Side-chain edits in a minibinder against a Streptomyces cell division protein

The surface that the binder covers on its target, a cell division protein from Streptomyces, consists of beta strands and their adjoining loops. It mixes aromatic and aliphatic side chains with charged groups and exposed backbone. The binder is a helical protein of 85 residues that faces this surface with its first and fourth helices.

The target sequence, which may be one domain of the protein, is: MSVVEQHARAHIFTEDVPDDVGAVPVVLRYDSLQDPRAVMVDLPGPHEWTFPRSLLEQGLRAPAGSGDVRVWPCGRVQAVIEFHSTRGVSVVQLDTKAVLRFLKRTYRASPAAVAHG

The starting binder sequence is: MSNKSKKEALERRRRYKKRLLQYIKKLLKDDAPEETVDELQMLIDLVDDSDDPDKVVDEVLEFIRENWGEQFYQLMKHIVDALVN

A model of the two together, with the target as the first chain:
Amino acid sequence: MSVVEQHARAHIFTEDVPDDVGAVPVVLRYDSLQDPRAVMVDLPGPHEWTFPRSLLEQGLRAPAGSGDVRVWPCGRVQAVIEFHSTRGVSVVQLDTKAVLRFLKRTYRASPAAVAHG
Amino acid sequence: MSNKSKKEALERRRRYKKRLLQYIKKLLKDDAPEETVDELQMLIDLVDDSDDPDKVVDEVLEFIRENWGEQFYQLMKHIVDALVN
Repeated sequence: MSVVEQHARAHIFTEDVPDDVGAVPVVLRYDSLQDPRAVMVDLPGPHEWTFPRSLLEQGLRAPAGSGDVRVWPCGRVQAVIEFHSTRGVSVVQLDTKAVLRFLKRTYRASPAAVAHG
Repeated sequence: MSNKSKKEALERRRRYKKRLLQYIKKLLKDDAPEETVDELQMLIDLVDDSDDPDKVVDEVLEFIRENWGEQFYQLMKHIVDALVN
């Protein structure tokens, strides 16, 4: 099966919307048949964001950005993803363990790597 | 600008800055003793009656530098800067 869906809880901050709603469900998704180098994040509202898997890998170690998405570690247990749009910025806090579990699952679903130079 | 319009603008700034600081607290709460997080909350509450909410944000950022350290300070300042257009 080429599809990975990882459900997680996140704390989200947006510029124009309340509130003190606590952690909300989000979905991390990967489909190697659609694009083996990309990952997707489904946010409430609903919004789907697609960005390189490598950005997620890099951002767990140090702040990294690609286009409208930035990822950075926050302490020892949290990862933060920024989604920049014309309507504003959304900041999403996730448990690092959930992101790592997702990434490991995507590696199992990925085509065999072809190493070229 | 009229006194009514200045009051409404101040209330919007208070509300937004409080929401931002509460979110910052969520990012930090697992990396400090509960007592330190409680002190952070007391500083955040100063926004409710502040004539200068941006000054309260600066004071909170300094408290973060002192109690979580320079690395956390720079990350939280980055979030503040990213959300203040």

All structures and binding outcomes here are computed predictions, not measurements. Each step edits the best design so far and is compared with it.

Step 1 makes R19L/L20V in the first helix. Both original residues rest against target F13, and binder R19 also hydrogen bonds to the backbone of target T14 and V17. The binder with R19L/L20V is expected to bind far less avidly than the starting design, and it is set aside. No reliable bound structure emerges. Leucine cannot replace arginine's side-chain hydrogen bonds, and valine has a shorter reach than leucine, so either edit could be responsible.

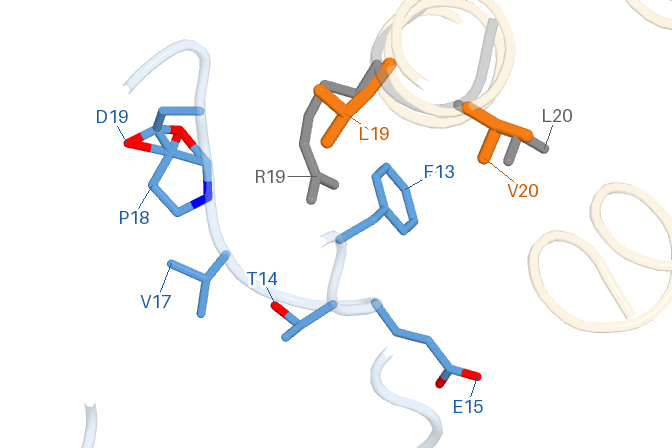
R19L/L20V is laid onto the earlier pose near target F13, T14 and V17, with old side chains gray, new ones orange and target residues blue. Here and below, any dashes link polar atoms that lie close in one sampled model; the description keeps to bonds found in a majority of the models.

Step 2 makes L75Q in the fourth helix, where the leucine lies against target W72. Predicted affinity rises sharply, and the edit is carried forward. The glutamine still touches W72, reaches target P63 and hydrogen bonds to target R70. This site probably suits a side chain whose methylene groups can lie on the tryptophan while its tip finds a polar partner.

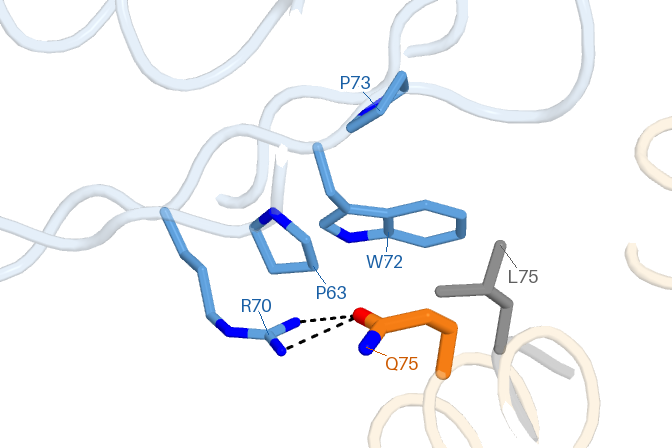
L75Q is shown with target P63, R70, W72 and P73.

Step 3, Q75V/L83M, changes that glutamine together with a fourth-helix leucine that touches target F13 and V89. The variant is predicted to bind less strongly and is not kept. The valine contacts target W72 and C74 but cannot bond to R70, while the methionine adds contact with target T14 and E15. The missing amide is a plausible cause, although the edits are not separated and some first-helix hydrogen bonds also disappear.

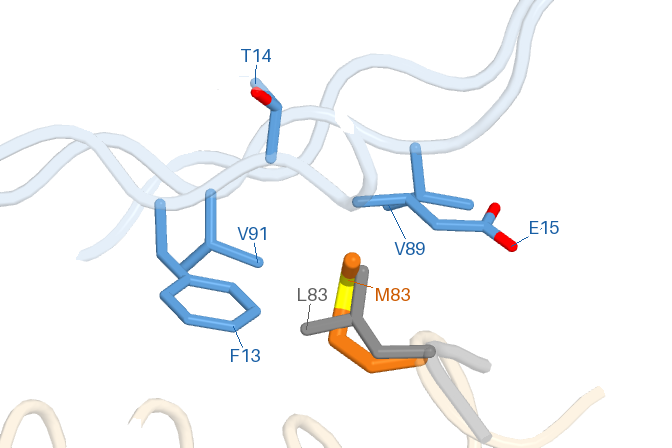
L83M is shown with target F13, T14, E15 and V89.

Step 4 makes R19F/I79F. Binder R19 now has a salt bridge to target D19 alongside its earlier contacts, and I79, in the fourth helix, sits against target W72 and V91. There is reason to expect much weaker binding, so both edits are dropped. The variant cannot be placed on the target with confidence. Losing the arginine's polar bonds or crowding position 79 with a ring could each account for this.

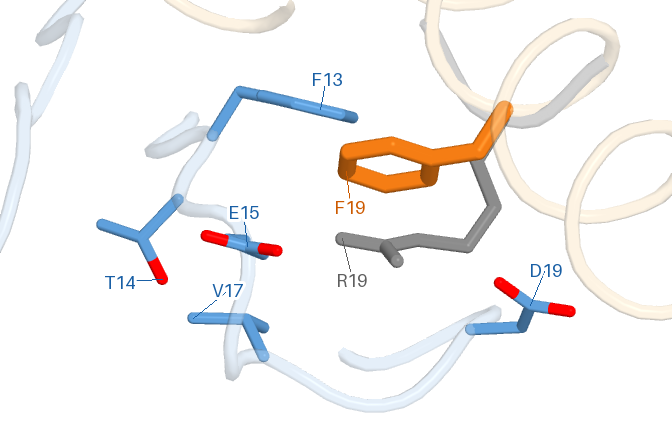
R19F is laid onto the earlier pose beside target F13, T14, V17 and D19.

Step 5 makes L27G in the first helix. The leucine leans on target Q93, and its backbone hydrogen bonds to target Q78. Predicted affinity goes down steeply, and the leucine stays. There is no dependable model of the new complex, but glycine removes the side chain and tends to loosen helices, so it may cost both packing and local structure.

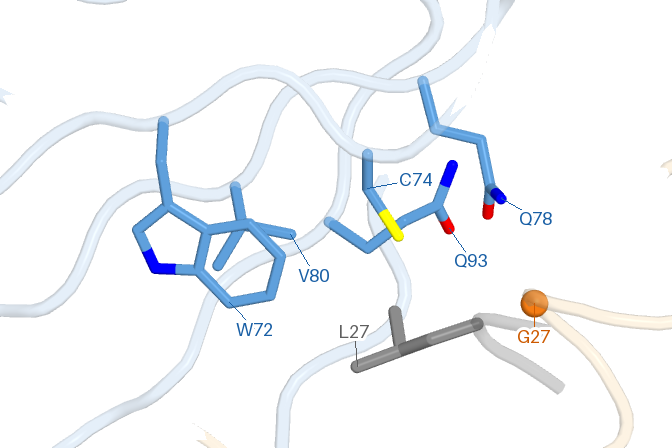
L27G is laid onto the earlier pose near target C74, Q78 and Q93.

Step 6 makes K26I at the neighboring binder position, where lysine touches target H11. The variant is predicted to gain affinity and becomes the best design so far. Isoleucine also touches H11, and may offer its ring a firmer nonpolar surface than flexible lysine does. Meanwhile, binder Q75 trades its bond to target R70 for one to the backbone of target P73, suggesting that its particular partner can vary.

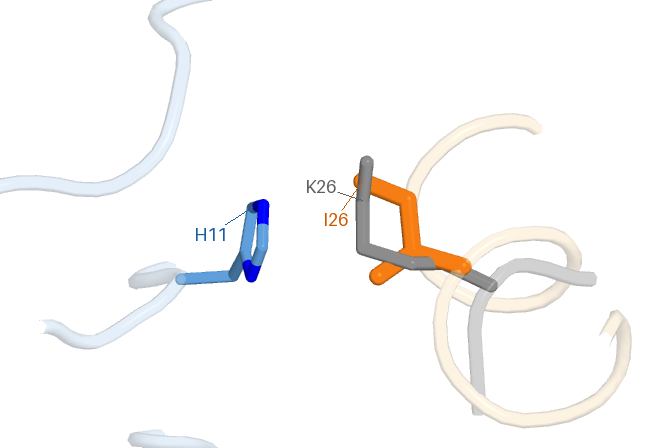
K26I is shown beside target H11.

Step 7 makes L20R, replacing a leucine that rests on target F13. The binder with L20R is expected to bind far less avidly than the best design so far, and it is discarded. No trustworthy binding arrangement is found. A long, charged side chain is probably hard to accommodate where leucine covers the phenyl ring.

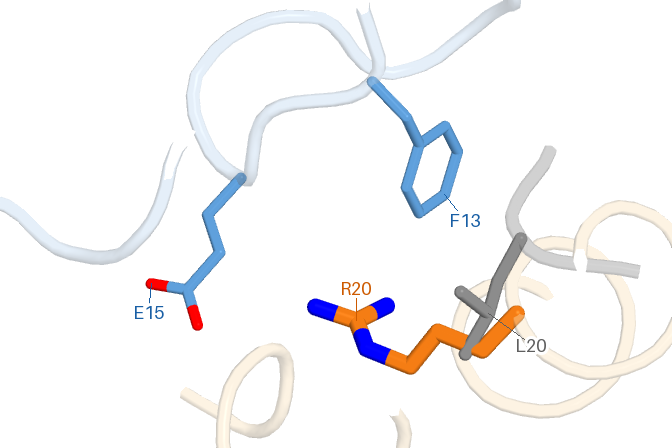
L20R is shown with target F13 and E15.

Step 8 makes Y23F in the first helix. The tyrosine lies across target H11, I12, F13 and V91 and hydrogen bonds to the backbone of H11, V91 and Q93. Modelled affinity holds about steady, and the edit is not adopted. Phenylalanine preserves the ring contacts and also touches target Q93. The hydroxyl seems to bring little net benefit, perhaps because its bonds only repay the cost of leaving water.

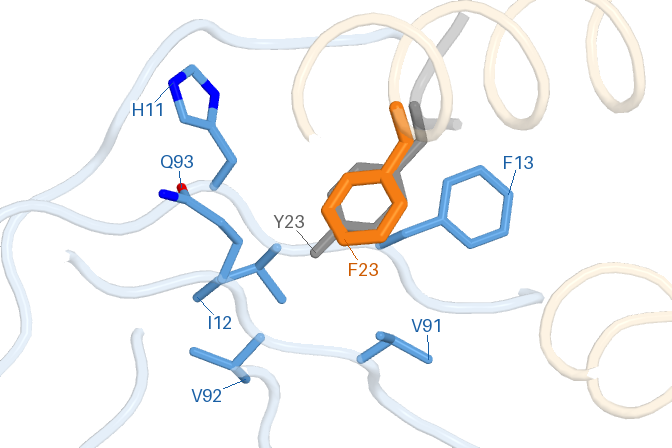
Y23F is shown with target H11, I12, F13, V91 and Q93.

Step 9 makes Y23F/L83F, pairing the same edit with a change to the leucine that now meets target F13, E15, V89 and V91. The variant is predicted to bind more strongly, and both edits are carried forward. Binder F83 keeps those contacts and adds target T14, while binder loop residues D30 and D31 engage target G75, R76 and V77. Since Y23F alone is neutral, the gain likely comes from L83F, by itself or in concert with F23.

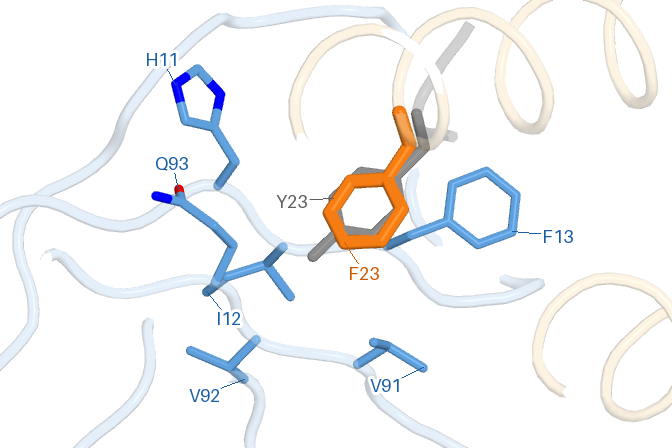
The Y23F edit of this pair is shown with target H11, F13, V91 and Q93.

Step 10 makes I79Y, where isoleucine presses against target W72. The edit is expected to make binding much weaker and is rejected. Tyrosine hydrogen bonds to target W72 and E82 and touches target V91, but binder H78 loses its bond to E82, and binder Q75 its bond to target P73. The larger ring probably displaces its neighbors, so new contacts at one position can come at the expense of the rest of a helix.

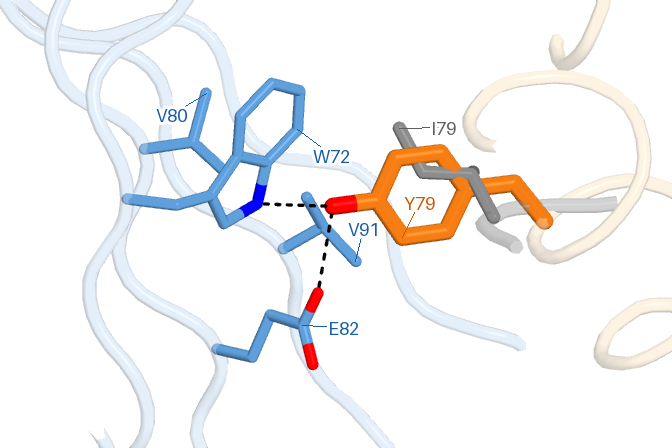
I79Y is shown with target W72, V80, E82 and V91.

Step 11 makes F83V, replacing a ring that spans target F13, T14, E15, V89 and V91. Predicted affinity stays about the same, and phenylalanine is retained. Valine reaches only F13, though binder I79 picks up target V91. The contacts do not explain why valine matches phenylalanine when leucine appears not to.

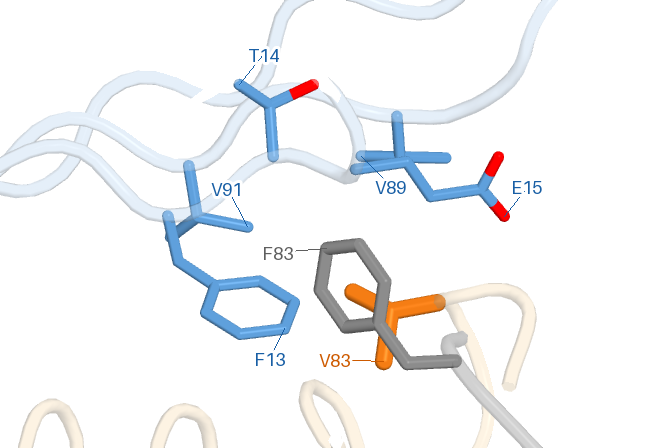
F83V is shown with target F13, E15, V89 and V91.

Step 12 makes Y16L in the first helix, where tyrosine lies against target F13 and E15. The variant is predicted to roughly keep its affinity, and the best design so far is unchanged. Leucine touches the same residues, which suggests that nonpolar bulk serves here as well as an aromatic ring.

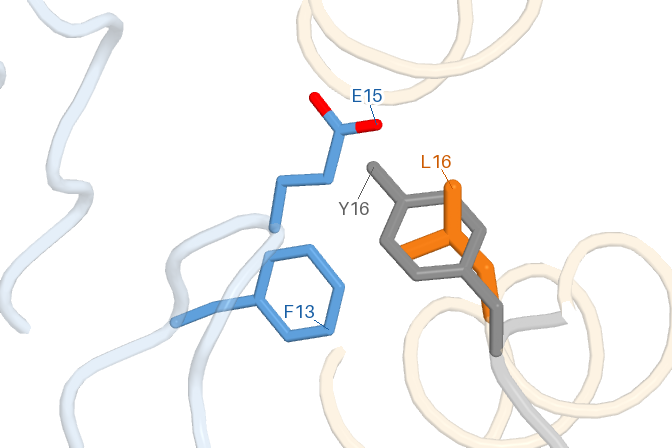
Y16L is shown beside target F13 and E15.

Step 13 makes F23A/Q75M. Binder F23 covers target H11, I12, F13, V91 and Q93, while Q75 touches target W72 and bonds to the P73 backbone. The binder with these edits is expected to bind far less avidly, and neither is kept. Alanine retains only F13, and methionine meets target P63 and W72 without the hydrogen bond. Lost packing on one helix and lost polar bonding on the other may both contribute.

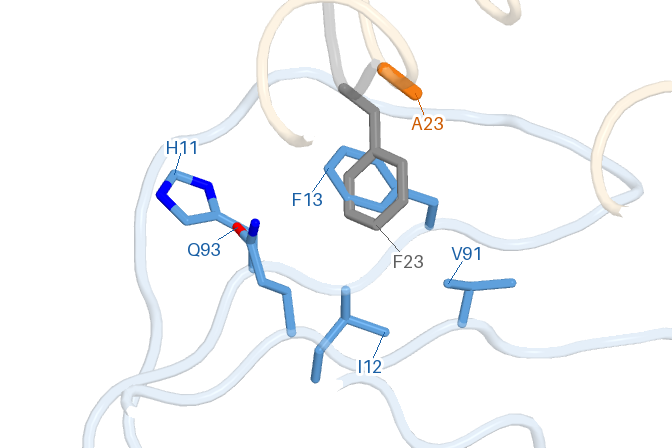
F23A is shown with target H11, I12, F13, V91 and Q93.

Step 14 makes M76W/A82G in the fourth helix. The methionine only grazes target W72 and C74, and the alanine just brushes target V89. Computed affinity falls a long way, and the pair is dropped. The new tryptophan settles against W72 and the glycine remains marginal, but binder F23 loses target Q93 and binder D30 loses its bond to target R76. The bulky ring may shift the binder, or glycine may destabilize the helix.

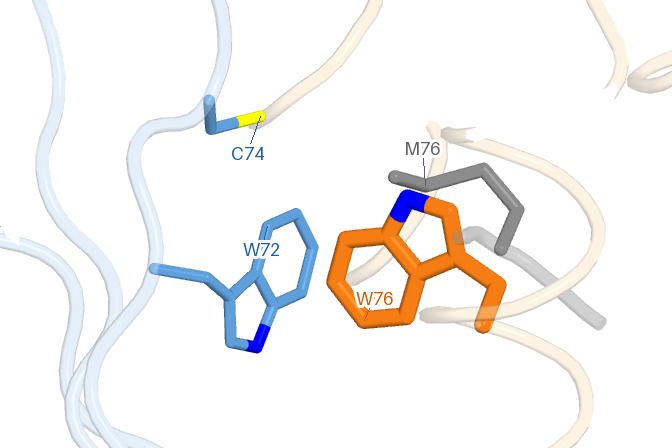
M76W is shown with target W72 and C74.

Step 15, F23M/F83Y, changes the binder's phenylalanines that share target F13 and V91. The variant is predicted to bind much less strongly and is set aside. Methionine keeps most of the old ring's contacts but loses target I12, while tyrosine keeps its predecessor's and adds hydrogen bonds to the backbone of target F13 and V89. The contacts hardly explain so large a drop. Losing a rigid ring or burying a hydroxyl might be the cause.

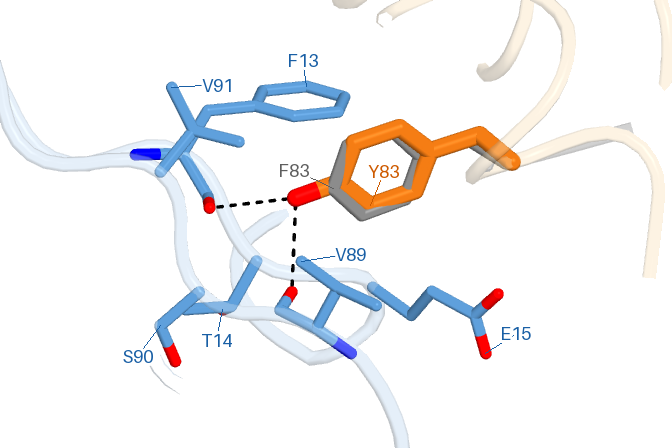
F83Y is shown with target F13, T14, E15, V89 and V91.

Step 16 makes K17L/L43Q in the binder's first and second helices, where neither residue has a lasting contact with the target. There is reason to expect stronger binding, and both edits are kept. The new residues make no steady contact either, so direct interactions do not explain the gain. An effect on the binder's own fold is possible, but neither edit can be credited alone.

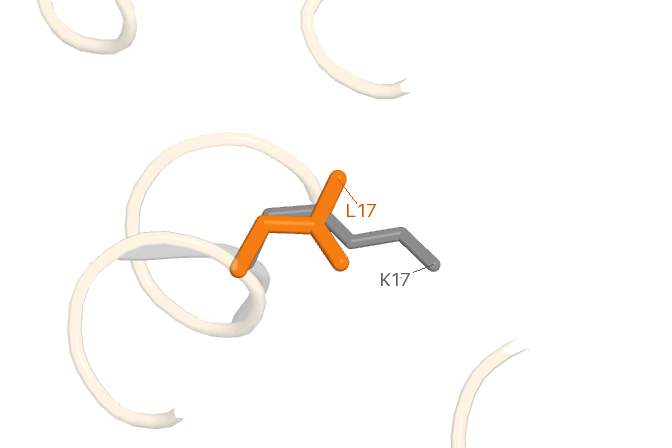
K17L is shown with no target residue near enough to draw.

The best design overall carries K17L/Y23F/K26I/L43Q/L75Q/L83F and is predicted to bind far more strongly than the starting binder, with a confidently modelled interface.

Its sequence is: MSNKSKKEALERRRRYLKRLLQFIKILLKDDAPEETVDELQMQIDLVDDSDDPDKVVDEVLEFIRENWGEQFYQQMKHIVDAFVN

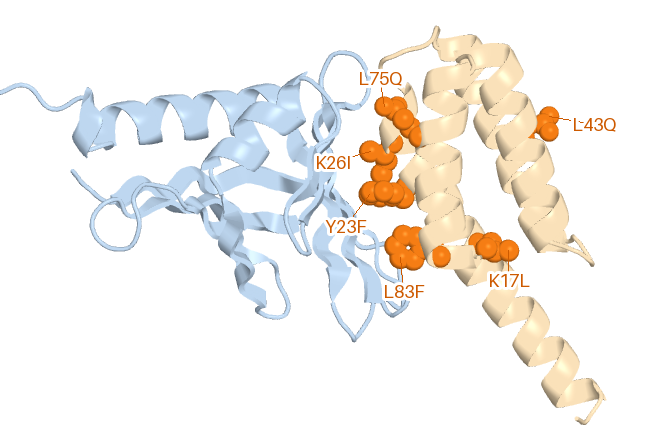
The whole final complex shows the target in pale blue, the binder in pale orange and the side chains that differ from the start as orange spheres.

The predictions favor a binder that covers the target's H11, F13 and V91 with nonpolar side chains. On the first helix, this means an aromatic ring at 23, with or without a hydroxyl, supported by leucine at 20, isoleucine at 26 and tyrosine or leucine at 16. Leucine at 27 rests on target Q93. Arginine at 19 bonds to the target's loop backbone and seems worth keeping, though it is never edited alone. On the fourth helix, the predictions favor glutamine at 75 and the compact isoleucine at 79 against target W72, leaving binder H78 free to bond to target E82, with phenylalanine or valine at 83 against target F13.

They disfavor arginine at binder position 20, glycine at 27 and tyrosine at 79. With less certainty, because the evidence comes from paired edits, they also argue against removing the ring at 23 and against combining a bulky residue at 76 with glycine at 82.